Interviewer: What part of the target does the binder cover?

Designer: The target is a DUF1652 domain-containing protein from Pseudomonas. The binder, a nanobody, lies across a helical surface and the neighbouring loops. Every structure and outcome here comes from computation, with nothing measured at the bench.

Interviewer: The target sequence is MKCMSLPRACELINIYFQPLAFEAALDAPQSLHACVFDPASGERLLTVLGIHCNTSPTLHDVKRIIRTIESDLQIVMPSVRSGALPATL

The starting nanobody is QVQLQESGGGLVQAGGSLRLSCAASGSVSDIIRMGWYRQAPGKLRELVAAILLAGGILYADSVKGRFTISRDNAKNTVYLQMNSLKAEDTAVYYCNAKGLEDDGMVSYWGQGTQVTVSS

Predicted complex (target, then binder):
């Protein structure tokens, strides 16, 4: 089972949600606080508390965190003001 | 490895409709997000619509209410139904897939299909 650092896991989740921005931090042992923003407008779209997260998450943990956030994000039904990517991506 | 094949682009009059398709093949079980981006001349590539891991959907503000993204999981194909087309929708439309692999998040891109909306 491959593990990664929490910052790396957060990086993957950030890439996954682009062009929306993702930020997260542990607010207690094995408890993650996460926020999703629209960076073009600066609008905070979602805050999710109490996401279970190991200190060395696996790819399975990354997918689970994504599903947790996504389920709540759909309740607020976001739209994206700008999703531009550099041409080289 | 994932391969993406777009189809359905073309020339259409303003107010008209087009339907784009993107079929994924290869390591499709790694795909956790699929969607459409577009790039007009002189502009940056922008998100149009995406279907997320749990089936959630994102739309760009500029297309919400006019475009609909959908997926046929049996065929690993996503569709973009584009209604009420406007001149500003003229662009090359690219299918995008994100795969979660041992080495991280990988983006796959199609070659693109031209959509031209005449006034």
């Amino acid at each position: 089972m491959k593990c990664m650092s929490l910052p790396r896991a957060c990086e993957l989740i950030n890439i996954y949600f682009q062009p929306l921005a993702f930020e997260a931090a542990l607010d207690a042992p094995q408890s993650l606080h996460a926020c999703v923003f629209d960076p073009a407008s600066g609008e905070r779209l979602l805050t999710v508390l109490g996401i279970h997260c190991n200190t060395s998450p696996t790819l399975h943990d990354v997918k689970r965190i994504i599903r947790t956030i996504e389920s709540d994000l759909q309740i607020v039904m976001p739209s994206v003001r700008s999703g531009a990517l550099p041409a080289t991506l | 490895q994932v391969q993406l094949q777009e189809s359905g682009g073309g020339l259409v009059q303003a107010g008209g409709s087009l339907r784009l398709s993107c079929a994924a093949s290869g390591s499709v079980s790694d795909i956790i997000r699929m969607g459409w981006y577009r790039q007009a001349p002189g502009k940056l590539r922008e998100l149009v619509a995406a279907i997320l891991l749990a089936g959630g959907i994102l739309y760009a503000d500029s297309v919400k209410g006019r475009f609909t993204i959908s997926r046929d999981n049996a065929k690993n194909t996503v569709y973009l139904q584009m209604n009420s087309l406007k001149a500003e929708d003229t662009a090359v439309y690219y299918c995008n897939a994100k795969g979660l692999e041992d080495d991280g998040m990988v983006s796959y891109w199609g070659q693109g299909t031209q959509v031209t909306v005449s006034s």

How do we track the changes?

Designer: Residues are numbered straight along each chain, without an antibody scheme. Each mutant carries one substitution in the nanobody and is compared with the template, the best design so far.

Interviewer: If G99E were made in CDR3, would binding suffer?

Designer: Yes, it is predicted to. Neither glycine nor glutamate holds a steady contact, but the pose shifts. Among other changes, the binder's Arg33 loses its hydrogen bond to the target's Gln18, and its Leu52 leaves the target's Tyr16. Glycine's flexibility may help shape the loop.

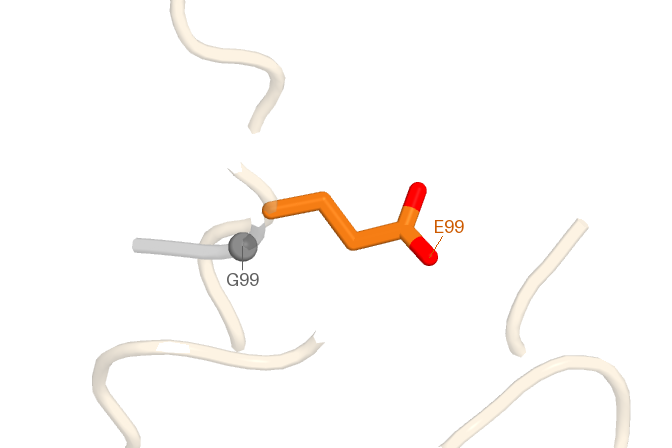
G99E, with no target residue near enough to draw; close-ups show the old side chain in gray, the new in orange and target residues in blue. Throughout, dashed lines are the polar contacts of just the one model drawn; the text goes by what most predictions agree on, which may be fewer bonds.

Interviewer: How would you describe the impact of L52N, in CDR2?

Designer: Strongly negative, by prediction. Leucine rests against the target's Tyr16 and Glu70, while the asparagine mutant finds no reliable placement. A polar amide is probably a poor replacement for that nonpolar surface.

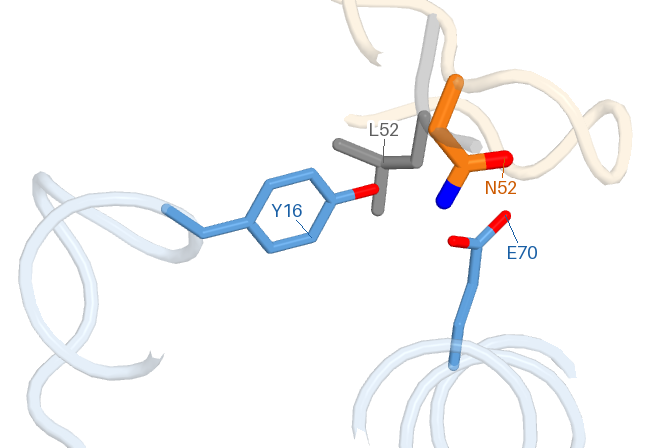
L52N laid onto the template's pose, with the target's Tyr16 and Glu70.

Interviewer: Would swapping the template for Y59E, in CDR2, improve our hit?

Designer: Yes, a predicted improvement, and it becomes the template. Tyrosine makes a backbone hydrogen bond with the target's Val80, whereas glutamate only grazes the target's Ser79. Contacts with the target's Leu20 and Met77 fade too, so the contacts don't explain the gain.

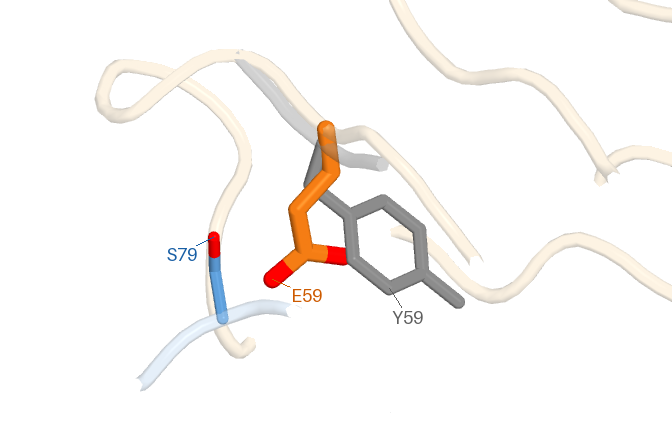
Y59E, with the old binder laid onto the new pose, beside the target's Ser79.

Interviewer: Would M105D, in CDR3, weaken binding?

Designer: Yes, the expected loss is large. Methionine nestles against the target's Leu12, Ile15 and Tyr16. Aspartate no longer reaches Tyr16, and the pose moves. A short, charged side chain seems ill suited to this hydrophobic patch.

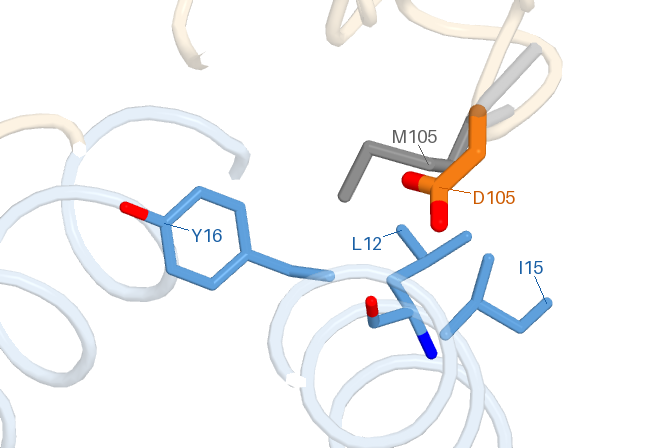
M105D with the target's Leu12, Ile15 and Tyr16.

Interviewer: What is the impact of G56E, in CDR2?

Designer: Negative, the predictions suggest. Glycine's backbone hydrogen-bonds to the target's Glu70. Glutamate instead leans on the target's Gln74, the pose shifts, and the binder's Gly55 also loses its bond to Glu70. Repulsion between the two carboxylates is a plausible cause.

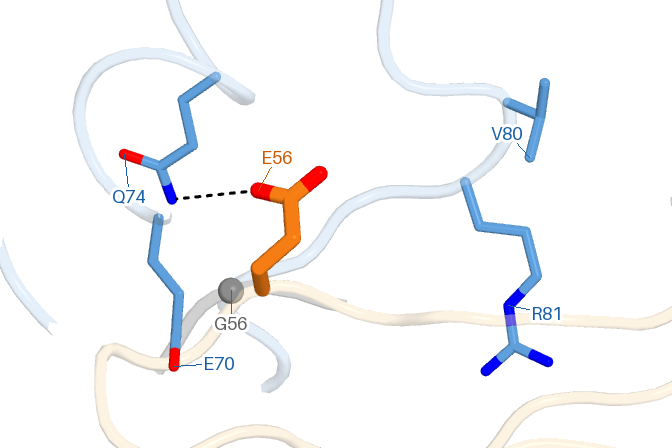
G56E with the target's Glu70, Gln74, Val80 and Arg81.

Interviewer: Would L58I, also in CDR2, give us a better hit?

Designer: No, a predicted setback. Leucine only brushes the target's Phe17, Leu20 and Val80. Isoleucine settles against Leu20, but the binder's Leu53 loses contact with the target's Lys63. Branching close to the backbone may disturb the loop here.

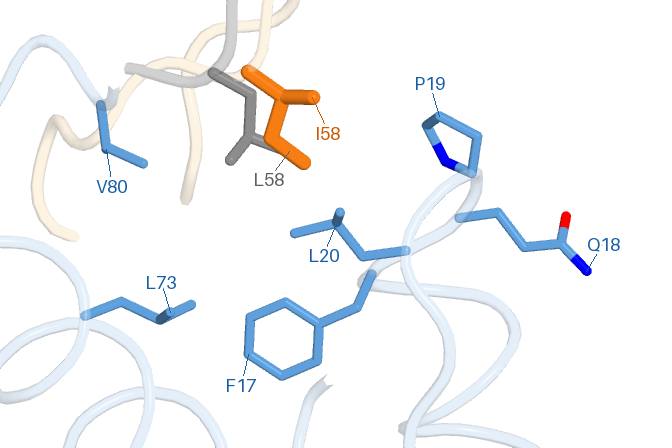
L58I amid target residues including Phe17, Leu20 and Val80.

Interviewer: If G56S were made, would binding suffer?

Designer: No, it is expected to hold steady. Serine trades glycine's backbone bond for side-chain hydrogen bonds to the target's Glu70 and Gln74. The pose shifts, with the binder's Leu52 reaching the target's Phe17 and its Gly55 letting go of Glu70. Gains and losses may cancel.

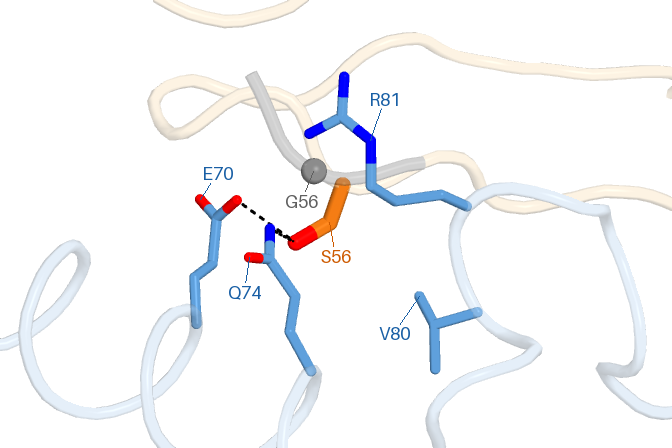
G56S with the target's Glu70, Gln74, Val80 and Arg81.

Interviewer: How would you describe the impact of L58M?

Designer: Negligible, in the prediction. Flexible, unbranched methionine turns leucine's light touch into packing against the target's Leu20 and Val80, but the closer contact earns no replacement of the template.

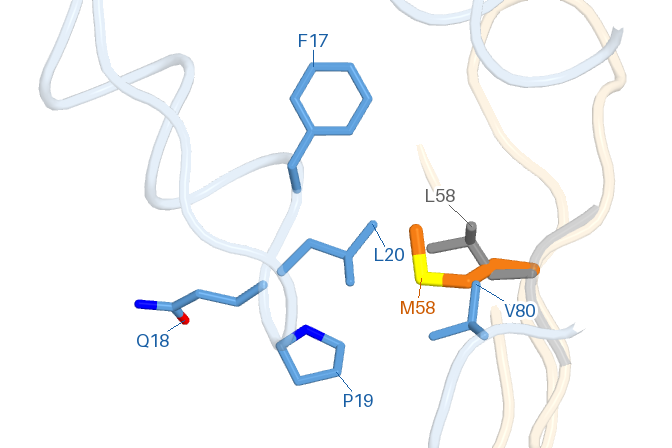
L58M, with the old binder laid onto the new pose, near the target's Phe17, Leu20 and Val80.

Interviewer: Would switching to I32Q, in CDR1, improve our hit?

Designer: No, it is modelled as a step back. Both side chains lie against the target's Tyr16. The binder's Arg45 gains a backbone bond with the target's Leu85, but its Leu100 slips off the target's Lys63. The aromatic ring probably prefers a nonpolar neighbour here.

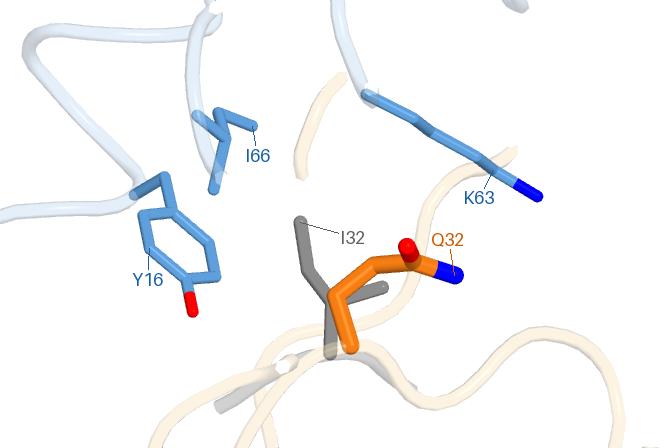
I32Q with the target's Tyr16, Lys63 and Ile66.

Interviewer: Would binding suffer with M105A?

Designer: Yes, severely, according to the prediction. With methionine's reach to the target's Leu12, Ile15 and Tyr16 removed, no dependable pose emerges. Alanine is uncharged, so together with aspartate it suggests that the patch needs nonpolar bulk.

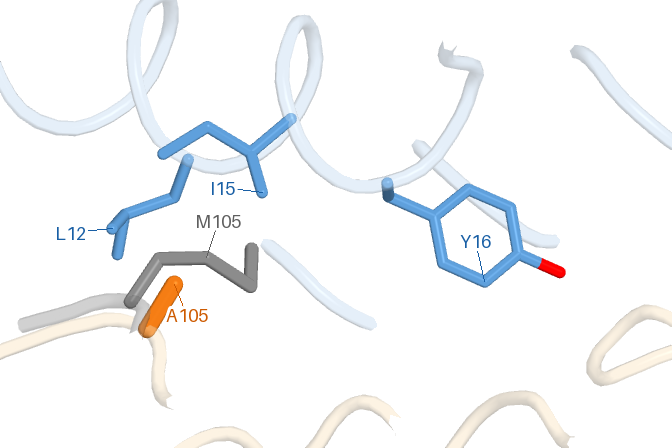
M105A with the target's Leu12, Ile15 and Tyr16.

Interviewer: What effect does K98L have, in CDR3?

Designer: Most likely a negligible one, as computed. Lysine skims the target's Ile15, Tyr16 and Gln18, while leucine sits against Tyr16. Neither the charge nor the added packing seems decisive, and the template stays.

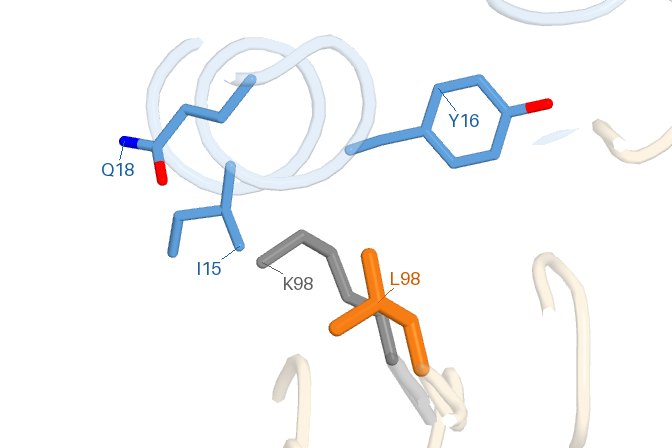
K98L with the target's Ile15, Tyr16 and Gln18.

Interviewer: Would trading the template for I57T, in CDR2, help?

Designer: No, it is a lateral change in predicted binding. Isoleucine has only glancing contact with the target's Gln74, Ser79 and Val80. Threonine bonds to Gln74 through its backbone, and the binder's framework picks up contacts with the target's Val80, Gly83 and Leu85. Extra contacts alone evidently guarantee nothing.

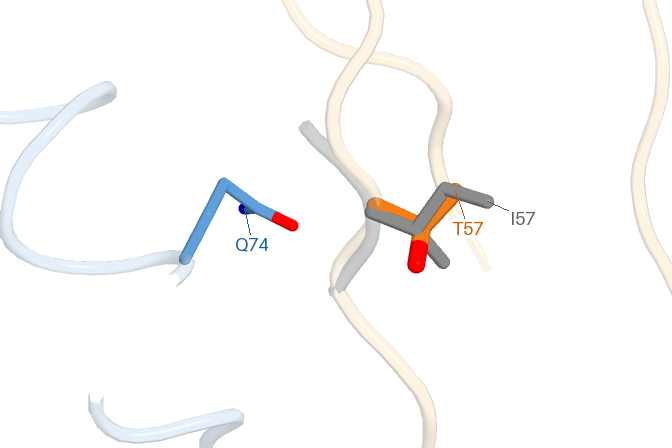
I57T, with the old binder laid onto the new pose, beside the target's Gln74.

Interviewer: If L52H were made, would binding suffer?

Designer: Yes, a steep drop is predicted. Leucine's fit against the target's Tyr16 and Glu70 gives way to an uncertain pose. Histidine's ring and asparagine's amide are both flat and polar, so the site appears to want an aliphatic side chain.

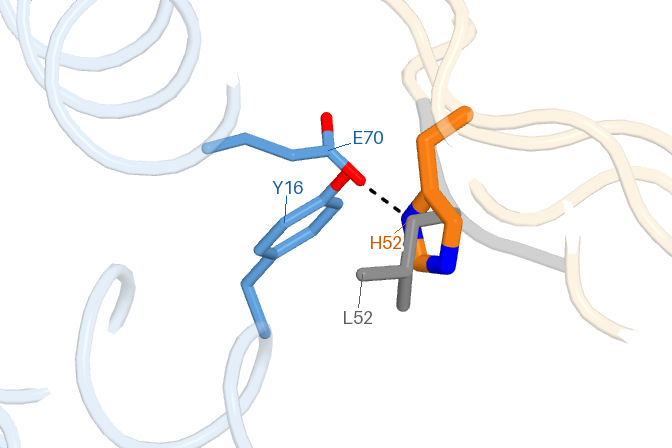
L52H with the target's Tyr16 and Glu70.

Interviewer: How would you describe the impact of A54K, in CDR2?

Designer: Negligible, going by the predictions. Alanine touches the target's Glu70 and bonds to it through the backbone. Lysine keeps both contacts, reaches the target's Arg67 and adds a backbone bond to the target's Gln74. However, the pose shifts and the binder's Leu53 leaves the target's Ile66. No salt bridge to Glu70 appears.

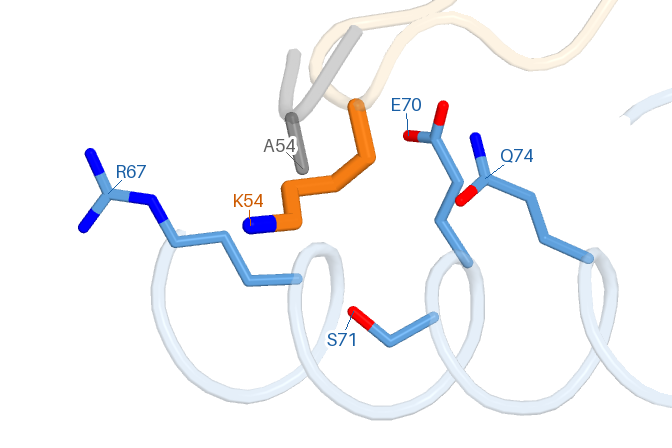
A54K with the target's Arg67, Glu70, Ser71 and Gln74.

Interviewer: Would swapping in R33S, in CDR1, improve our hit?

Designer: No, a major predicted setback. Arginine lies against the target's Tyr16 and hydrogen-bonds to the backbone of both Tyr16 and Gln18. With serine, the binder cannot be placed with confidence. The small hydroxyl presumably cannot replace that long reach to backbone carbonyls.

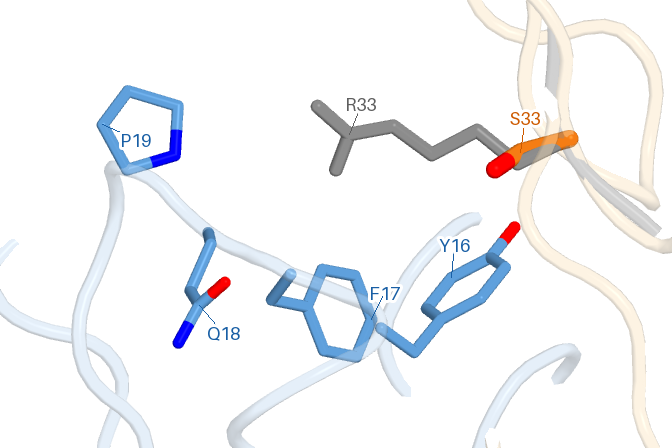
R33S laid onto the template's pose, with the target's Tyr16, Phe17, Gln18 and Pro19.

Interviewer: Would A54L cost us any binding?

Designer: No, predicted binding actually improves, and this is the new template. Leucine keeps alanine's contacts with the target's Glu70, spreads onto its Arg67 and Ser71, and bonds to its Gln74 through the backbone. As with lysine, the binder's Leu53 leaves the target's Ile66. Leucine may do better because it covers more of the helix without putting a positive charge beside Arg67.

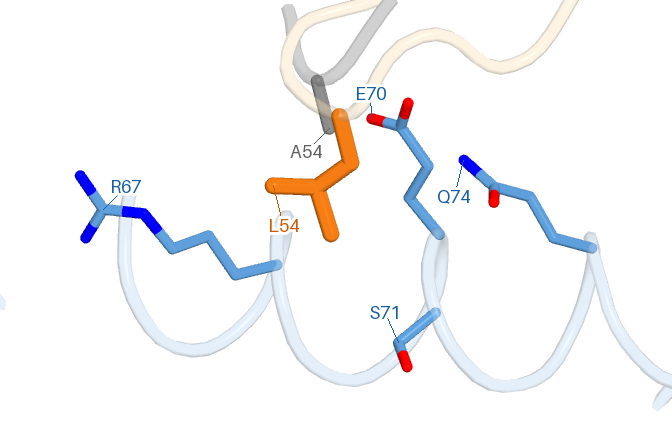
A54L with the target's Arg67, Glu70, Ser71 and Gln74.

Interviewer: What is the impact of G56T?

Designer: Positive, by prediction, so it is carried forward. Threonine retains glycine's backbone bond to the target's Glu70, packs against that residue, and adds side-chain hydrogen bonds to it and to the target's Gln74. Serine offers a hydroxyl too, so threonine's methyl may help hold the arrangement. The serine mutant lacks the binder's Leu54, though, which blurs the comparison.

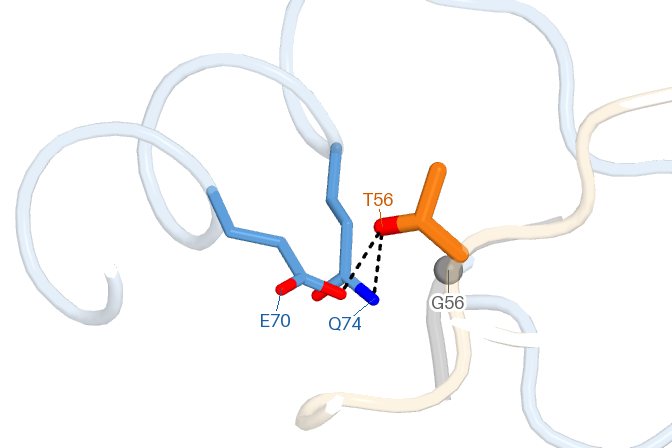
G56T with the target's Glu70 and Gln74.

Interviewer: Would the I32V mutant make a better hit than the template?

Designer: No, it is predicted to be a sideways move. Valine touches the target's Tyr16 as isoleucine does, although the binder's Arg33 stops packing there and its Leu53 loses a bond to the target's Glu70. Unlike glutamine, valine stays nonpolar, which may be why it is tolerated.

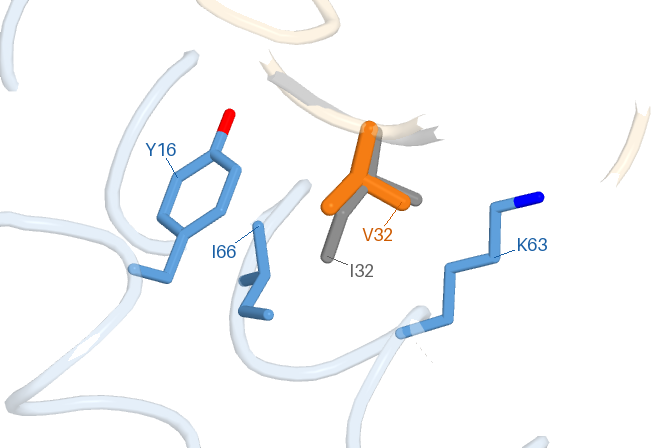
I32V with the target's Tyr16, Lys63 and Ile66.

Interviewer: Which design comes out best overall?

Designer: The one carrying Y59E, A54L and G56T. It is predicted to bind far better than the start, with a confidently modelled interface. Its sequence is QVQLQESGGGLVQAGGSLRLSCAASGSVSDIIRMGWYRQAPGKLRELVAAILLLGTILEADSVKGRFTISRDNAKNTVYLQMNSLKAEDTAVYYCNAKGLEDDGMVSYWGQGTQVTVSS

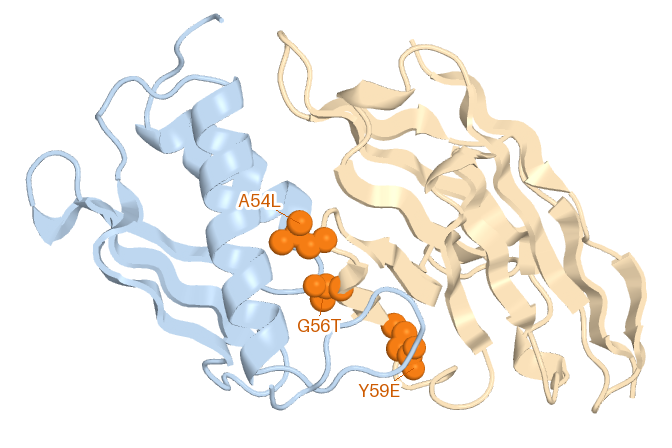
The whole final complex, with the target pale blue, the binder pale orange and side chains that differ from the start as orange spheres.

Interviewer: So what does this target want from a binder?

Designer: The predictions favor surrounding the target's Tyr16 and its neighbours Leu12 and Ile15. On the binder, that means a long hydrophobic side chain at 105, leucine at 52, a branched nonpolar residue at 32, and arginine at 33 to reach the target's backbone.

Around the target's Glu70 and Gln74, they favor a CDR2 that keeps its backbone hydrogen bonds, with leucine at 54 and threonine at 56. Glutamate is preferred over tyrosine at 59, for unclear reasons, while binder positions 57 and 98 tolerate the changes tried.

They disfavor shortening the binder's side chains at 33 or 105, polar replacements at 32 or 52, isoleucine at 58, and glutamate at 56 or 99.